Researcher: The target is the N-terminal of MaoC-like dehydratase domain-containing protein from Virgibacillus dokdonensis: MRYRQQIKLTNAWIKRYAQSIGAPLQQKNNAFIAPSTMPTIFWQCFPNPPLHNCVVIHGSQQFIYSKPLVSGMVLDCELTLVKRKKLDTYTFFVFELTCKYNNCICVVSTITLKQVGVSTEVKSNK

The starting minibinder is: GYPKRTDLEFEGSEPPTPASMRRYARKILAALRKAEGADPAEVEALSNEELIERATIAFINGQFDLLRQ

In silico complex, binder last:
């Protein structure tokens, strides 16, 4: 299963992410440098992102950079389900996100997730 | 000049309750801060409301209802 999306890195978005985690905001040549962990939230830019109706726990995050991400880039991104394994009490998922700029890979991000439930709000009607 | 590898692991086997998910969110946020050179200990001082606001921005978003309970 593969999803493709163009993702634009804006000054405002990089700043908001850095502030949310309390990371220092770094700048070069009048562009902000995205914190190295930011690709984790690119997931939400995809339409109908996987597991959006699920209770999930982050297992791990991995980031392998060839080029830093900076504001102003429009990235060609691909999100791939690499592994799905159903266990007794949860389902284990591995997703890979590859982000390219000018046809060159900038980052490959790998995220493991444990799905431990689904949203209960749909059933809670009182 | 920046080839960089970062590996973050988050152990967790607690059942998903509002309290356990908030502990998890603090653990993740602390790890993200540490990876970017910020003090992870400041996460412990966040109120639950502040934690939820930050987690909403910094994580994959599928747990807001549980964090708010």
């Amino acid at each position: 299963m593969r999803y493709r999306q163009q993702i634009k890195l804006t000054n405002a978005w990089i700043k908001r992410y850095a502030q949310s985690i309390g990371a220092p905001l770094q700048q070069k040549n009048n562009a902000f440098i995205a914190p190295s962990t930011m690709p984790t939230i690119f997931w939400q830019c995809f339409p109908n992102p996987p597991l959006h109706n699920c209770v999930v726990i982050h297992g791990s995050q991995q980031f392998i950079y060839s080029k830093p991400l900076v504001s102003g880039m429009v990235l060609d991104c691909e999100l791939t389900l690499v592994k799905r394994k159903k266990l007794d009490t949860y389902t284990f998922f591995v997703f890979e996100l590859t982000c390219k700029y000018n046809n060159c890979i900038c980052v490959v991000s790998t995220i493991t997730l444990k799905q431990v439930g689904v949203s209960t709000e749909v059933k809670s009607n009182k | 000049g920046y080839p960089k590898r970062t590996d973050l692991e988050f152990e967790g086997s607690e059942p998903p309750t509002p309290a356990s998910m908030r502990r998890y969110a603090r653990k993740i946020l602390a790890a993200l801060r540490k990876a970017e050179g910020a003090d992870p200990a400041e996460v412990e001082a966040l109120s639950n409301e502040e934690l939820i606001e930050r987690a909403t921005i910094a994580f994959i978003n599928g747990q807001f209802d549980l964090l708010r309970q």

Where do they meet?

Modeller: The binder's strand and flanking loops pair with the target's backbone from Gly59 to Tyr65. Its helices cover target Ser20, Ile21, Thr37 and Ile57, while a loop reaches target Trp43 and Gln44. All structures and outcomes here are computed, with no experimental check.

Researcher: The first step is p.Lys4Trp + p.Ala58Tyr. Binder Lys4 makes a backbone hydrogen bond with target Tyr65, and Ala58 grazes target Tyr17, Ser20, Ile21 and Ile41. What happens?

Modeller: It underperforms in silico, so the start remains the incumbent, our best design so far. Trp4 keeps the bond and packs against target Ser36 and Tyr65, while Tyr58 makes only glancing contact. Hydrogen bonds to target Gln62 and Lys114 disappear, suggesting that the added bulk disturbs the fit.

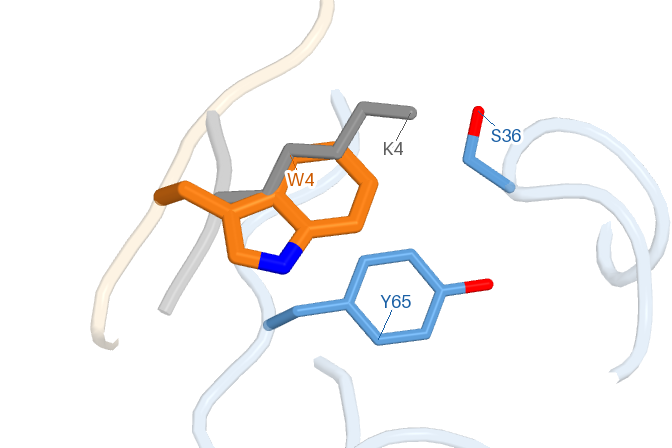
Substitution p.Lys4Trp near target Ser36 and Tyr65, with the old side chain gray, the new one orange and target residues blue. The close-ups each come from a single predicted structure, whose polar contacts are dashed; only those that persist from model to model count as bonds in the text.

Researcher: What about p.Leu66Ile? Binder Leu66 just brushes target Val55.

Modeller: Predicted binding is essentially unchanged, and Leu66 stays. Ile66 finds no lasting contact, but there was probably little to lose.

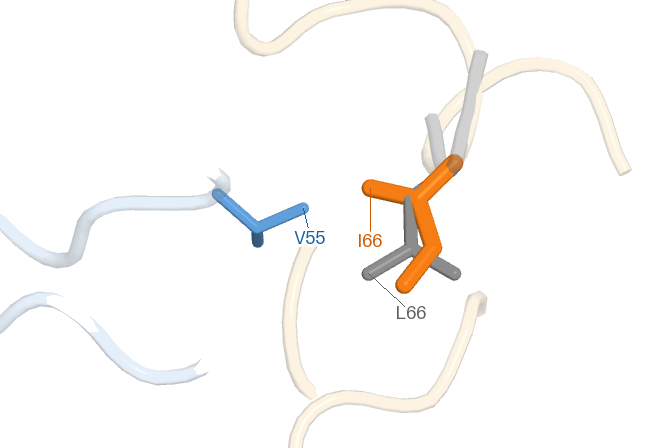
Substitution p.Leu66Ile beside target Val55.

Researcher: And p.Gly12Gln, where the binder's loop backbone hydrogen-bonds to target Lys114?

Modeller: It ranks about level and is not kept. Gln12 preserves the bond and adds packing on target Ile57. Binder Ile28 and Ile60 lose contacts, which may offset that gain.

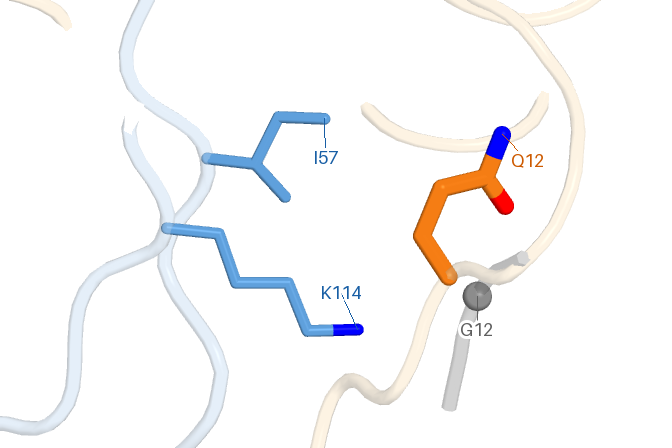
Substitution p.Gly12Gln with target Ile57 and Lys114.

Researcher: Next is p.Tyr2His + p.Leu8Phe + p.Ile60Phe. Binder Tyr2 rests on target Pro68, Leu8 pairs with target Gln61 through the backbone, and Ile60 lies against target Thr40, Trp43, His58 and Leu113.

Modeller: Predicted binding is reduced, and the set is dropped. His2 has no stable contact. Phe8 touches target His58 and Gln61 but loses the backbone bond, and Phe60 retains only target Trp43 and His58. Any of these losses could contribute.

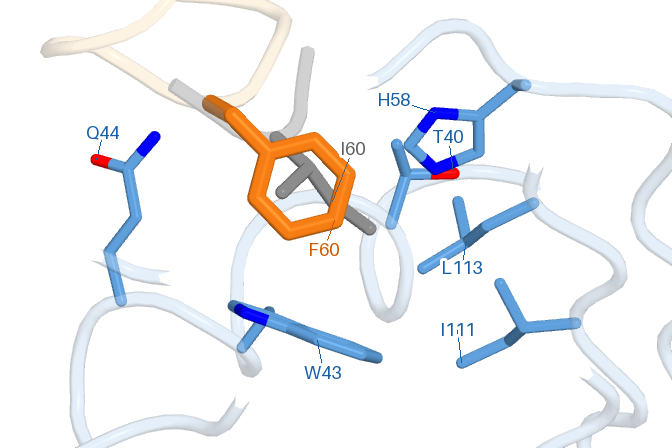
Substitution p.Ile60Phe among target Thr40, Trp43, His58 and Leu113.

Researcher: How does p.Arg54Gln + p.Ile60Leu + p.Asp65His fare? Binder Arg54 leans on target Ser20, Ile60 has those same partners, and Asp65 skims target Ser119 and Glu121.

Modeller: It ranks lower, so the incumbent stands. Gln54 scarcely reaches target Ser20, His65 stays peripheral, and Leu60 loses target Thr40 and Leu113. Leucine is as hydrophobic as isoleucine but branches differently, so shape may matter, though its effect is not isolated.

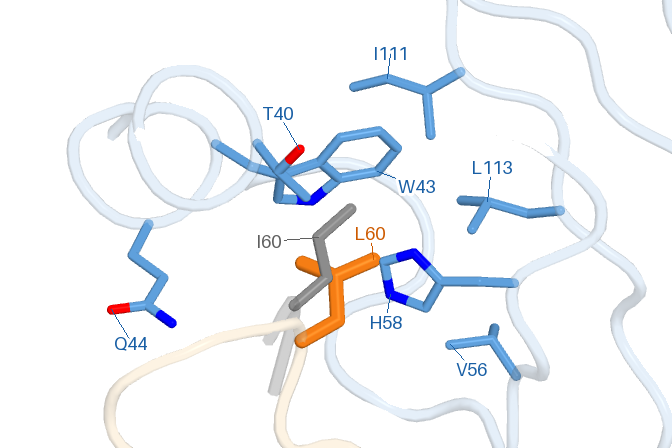
Substitution p.Ile60Leu among target Thr40, Trp43, His58 and Leu113.

Researcher: Consider p.Tyr2Phe + p.Arg33Tyr + p.Ile57Met. Binder Tyr2 touches target Pro68, Arg33 packs on target Ile21 and bonds to its backbone, and binder Ile57 covers target Arg16 and Ser20.

Modeller: The combination is predicted to destabilize the complex and is discarded. Phe2 spreads across target Tyr65 to Pro68. However, Tyr33 packs on target Ile21 and Gly22 without the hydrogen bond, and Met57 keeps only target Arg16. Those losses may outweigh the extra packing.

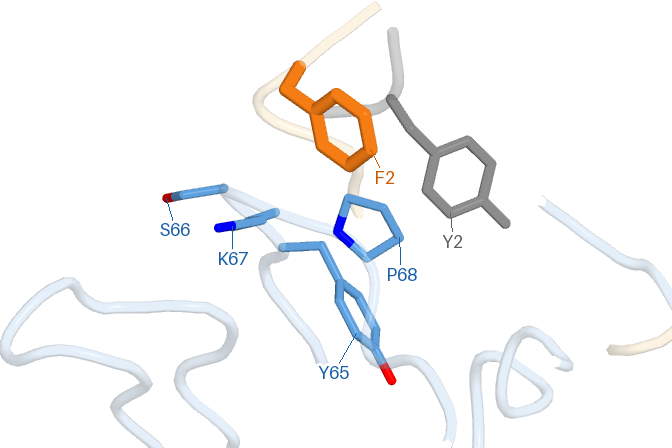
Substitution p.Tyr2Phe by target Tyr65 to Pro68, with the old binder overlaid on the new pose.

Researcher: What of p.Phe10Met + p.Leu29Phe? Binder Phe10 lies across target His58, Gly59 and Gln61, with a backbone bond to Gly59, while Leu29 contacts target Ile21.

Modeller: It underperforms in silico by a wide margin and is set aside. Met10 keeps the bond but stops packing on target Gly59, and Phe29 still meets target Ile21. Binder Met21, Ile28 and Arg33 all lose packing, so their helix may be unsettled. A flat ring may suit the exposed backbone at glycine, but either substitution could be responsible.

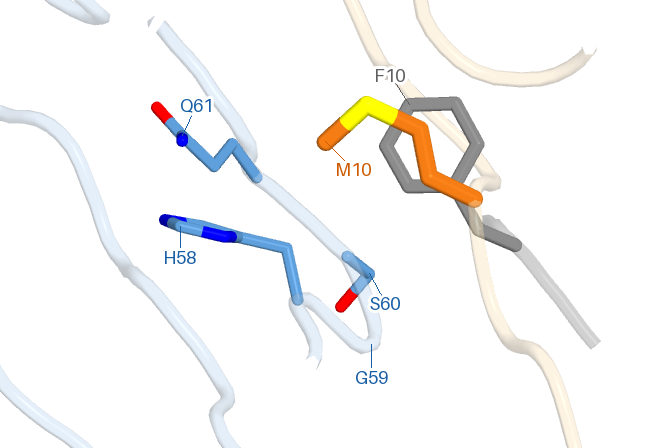
Substitution p.Phe10Met over target His58, Gly59, Ser60 and Gln61.

Researcher: Take p.Ile60Tyr alone. Binder Ile60 still touches target Thr40, Trp43, His58 and Leu113.

Modeller: The ranking hardly moves, and Ile60 stays. Tyr60 trades those contacts for packing and a backbone hydrogen bond with target Gln44. This loop apparently has more than one workable arrangement.

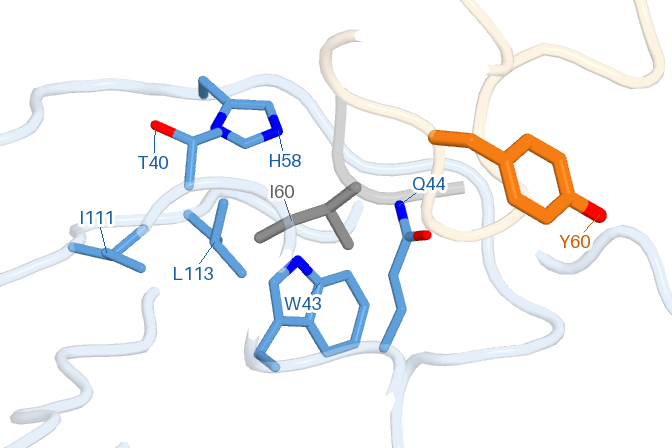
Substitution p.Ile60Tyr near target Thr40, Trp43, Gln44, His58 and Leu113.

Researcher: And p.Ile28Lys? That binder helix residue sits against target His58.

Modeller: Predicted binding is improved, making this the new incumbent. Lys28 keeps the packing and adds a hydrogen bond to target His58. Lysine's hydrocarbon stem can cover a surface while its amine donates to an unprotonated histidine nitrogen, which probably explains the gain.

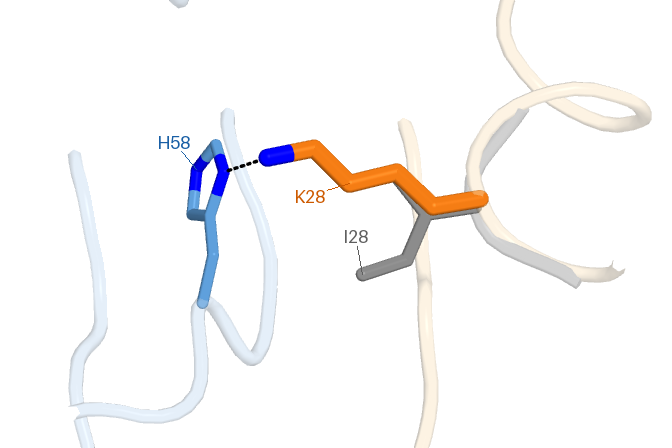
Substitution p.Ile28Lys beside target His58.

Researcher: On that background comes p.Lys4Leu + p.Leu8Phe + p.Ile60Phe. Binder Lys4 and Leu8 pair with the backbone of target Tyr65 and Gln61, respectively. Leu8 also touches target Phe63, and Ile60 meets target Trp43 and His58.

Modeller: This ranks lower and is not retained. Leu4 touches target Ser36 and Phe8 touches target His58, but both lose their backbone bonds. Phe60 only grazes target Gln44. Frayed strand pairing is a plausible cause, as in the earlier set containing Phe8.

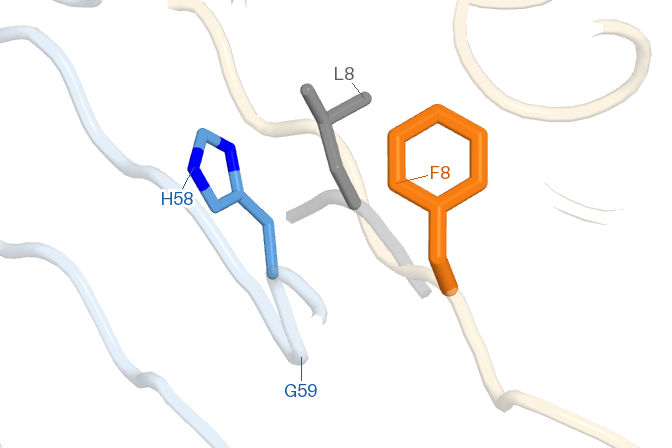
Substitution p.Leu8Phe near target His58 and Gly59, with the old binder overlaid on the new pose.

Researcher: Then p.Gly12Thr + p.Asn61Pro. In the incumbent, binder Gly12 lightly touches target Lys114, and Asn61 lightly touches target Gln44.

Modeller: The pair outperforms the incumbent in silico and replaces it. Thr12 packs on target Ile57 and makes a backbone bond to target Lys114, with which binder Glu11 gains a salt bridge. Pro61 packs on target Gln44 and may stiffen the start of its helix. Gln12 made the same contacts as Thr12 without benefit, so those alone may not explain the result.

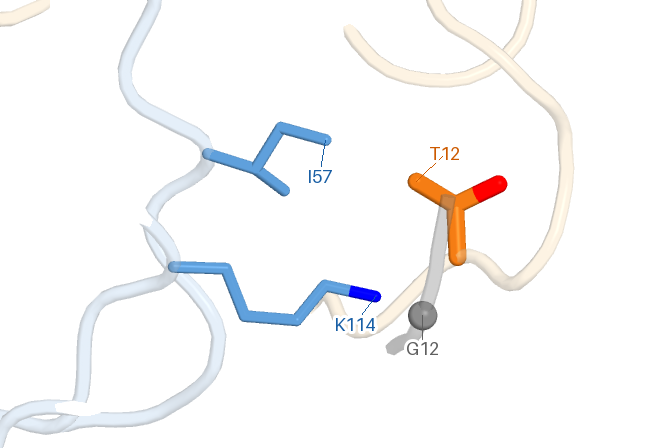
Substitution p.Gly12Thr with target Ile57 and Lys114.

Researcher: What does p.Ala58Ile + p.Ile60Tyr + p.Gln63Ser do? Here binder Ala58 contacts target Tyr17, Ile60 contacts target Trp43, and Gln63 contacts target His58.

Modeller: It is predicted to stabilize the complex, and all three are carried forward. Ile58 covers target Ser20 and Ile21, Tyr60 lies against target Trp43, Val56 and Leu113, and Ser63 bonds to the backbone of target Val56. Tyr60 was neutral alone, so the benefit may come from its companions or from how the changes fit together.

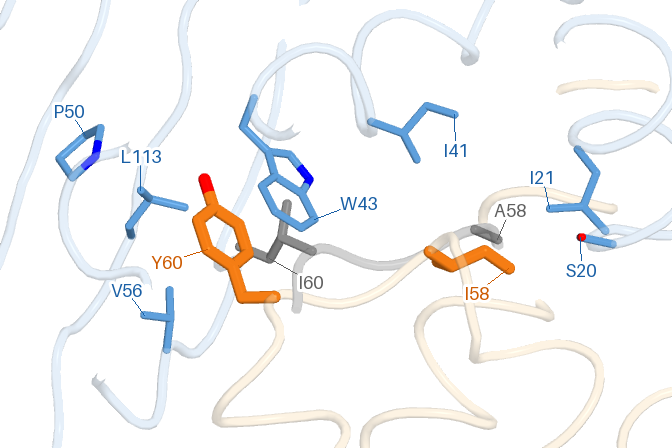
Substitutions p.Ile60Tyr + p.Ala58Ile among target Ser20, Ile21, Trp43, Val56 and Leu113.

Researcher: How about p.Tyr2Trp? Binder Tyr2 now packs against target Ile33, Ser36, Tyr65 and Pro68, and bonds to the backbone of target Ala34.

Modeller: Predicted binding stays much the same, so Tyr2 remains. Trp2 loses the bond and rests on target Tyr65, Ser66 and Pro68. Its broader ring may compensate.

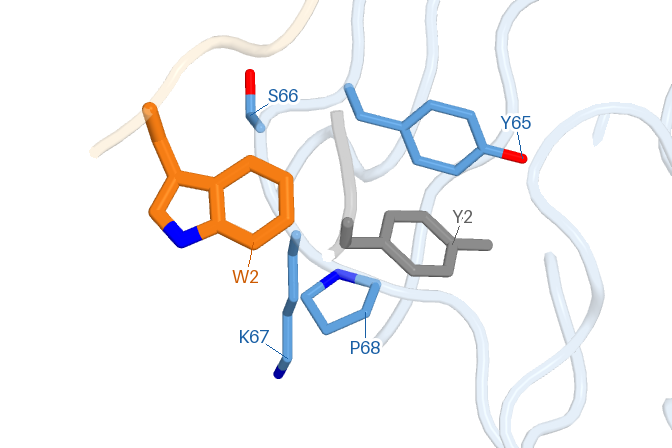
Substitution p.Tyr2Trp by target Tyr65 to Pro68, with the old binder overlaid on the new pose.

Researcher: And p.Glu9Asn, in the binder's strand? Glu9 has only marginal contact with target Gly59 and Ser60.

Modeller: There is no appreciable change in rank, and Glu9 stays. Asn9 is equally marginal, suggesting that the charge here contributes little.

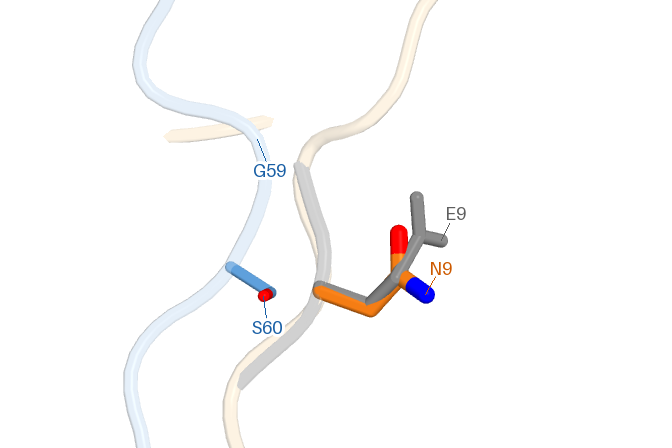
Substitution p.Glu9Asn near target Gly59 and Ser60.

Researcher: Next, p.Ile57Val + p.Ile58Val. Binder Ile57 packs on target Arg16 and Tyr17, with a backbone bond to target Gln44, while Ile58 covers target Ser20 and Ile21.

Modeller: Predicted binding is reduced, so both isoleucines stay. Val57 keeps its contacts and adds target Ser20, while Val58 shifts to target Tyr17 and Ile41. Each valine is a carbon smaller, and the pair may fill this helical surface less snugly.

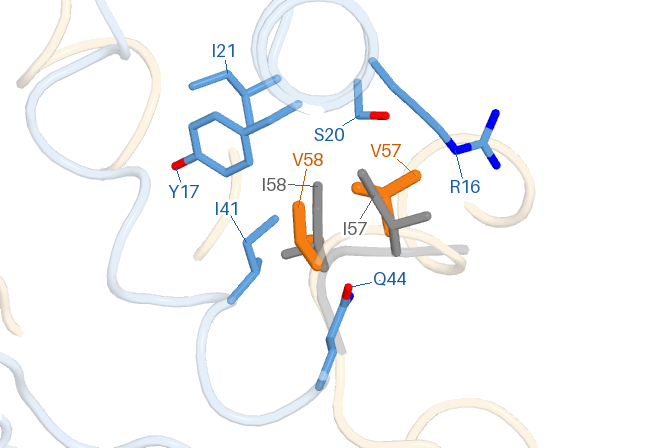
Substitutions p.Ile57Val + p.Ile58Val among target Arg16, Tyr17, Ser20, Ile21, Ile41 and Gln44.

Researcher: What about p.Glu36Leu? Binder Glu36 packs on target Ala23, Pro35 and Thr37, and hydrogen-bonds to the side chains and backbone of target Ser36 and Thr37.

Modeller: It ranks about even, and Glu36 is retained. Leu36 keeps the packing but loses the hydrogen bonds. Removing a carboxylate from water is costly, so those bonds may do little more than repay that cost.

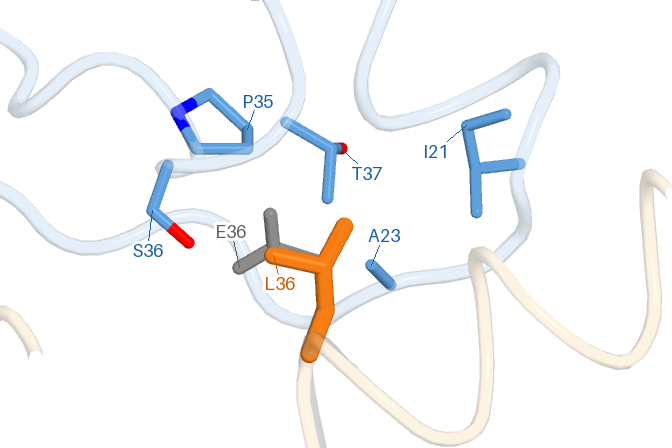
Substitution p.Glu36Leu near target Ala23, Pro35, Ser36 and Thr37.

Researcher: Which design is best overall?

Modeller: The one carrying p.Gly12Thr + p.Ile28Lys + p.Ala58Ile + p.Ile60Tyr + p.Asn61Pro + p.Gln63Ser. It ranks far higher than the start, with a confidently predicted interface. Its sequence is: GYPKRTDLEFETSEPPTPASMRRYARKKLAALRKAEGADPAEVEALSNEELIERATIIFYPGSFDLLRQ

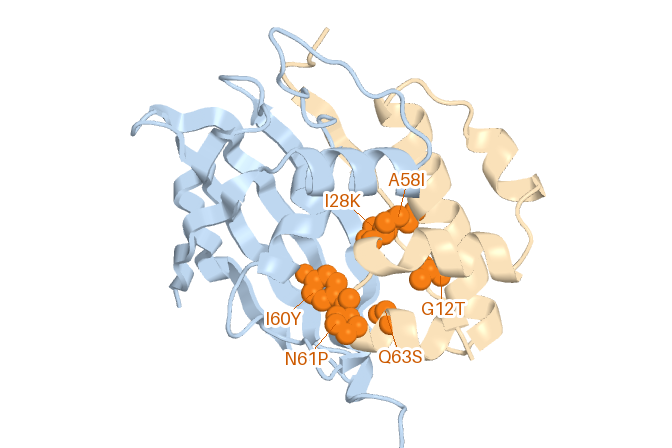
The final complex, with the target pale blue, the binder pale orange and side chains that differ from the start as orange spheres.

Researcher: So what does this target want from a binder?

Modeller: The predictions favor intact backbone pairing along target Gly59 to Tyr65, with binder Leu8 and Phe10 lying over that strand. The clearest single gain is binder Lys28, which offers target His58 both packing and a hydrogen bond.

They also favor hydrophobic cover: binder Ile57 and Ile58 on the target helix from Arg16 to Ile21, and Tyr60 against target Trp43, Val56 and Leu113. Binder Thr12 near target Lys114, Pro61 beside target Trp43 and Ser63 at the backbone of target Val56 belong to favored combinations, though none is isolated. Binder positions 2, 9, 36 and 66 tolerate the individual swaps tried.

They disfavor combinations that loosen the strand pairing or shrink both helical isoleucines, and especially methionine at binder position 10 together with phenylalanine at 29.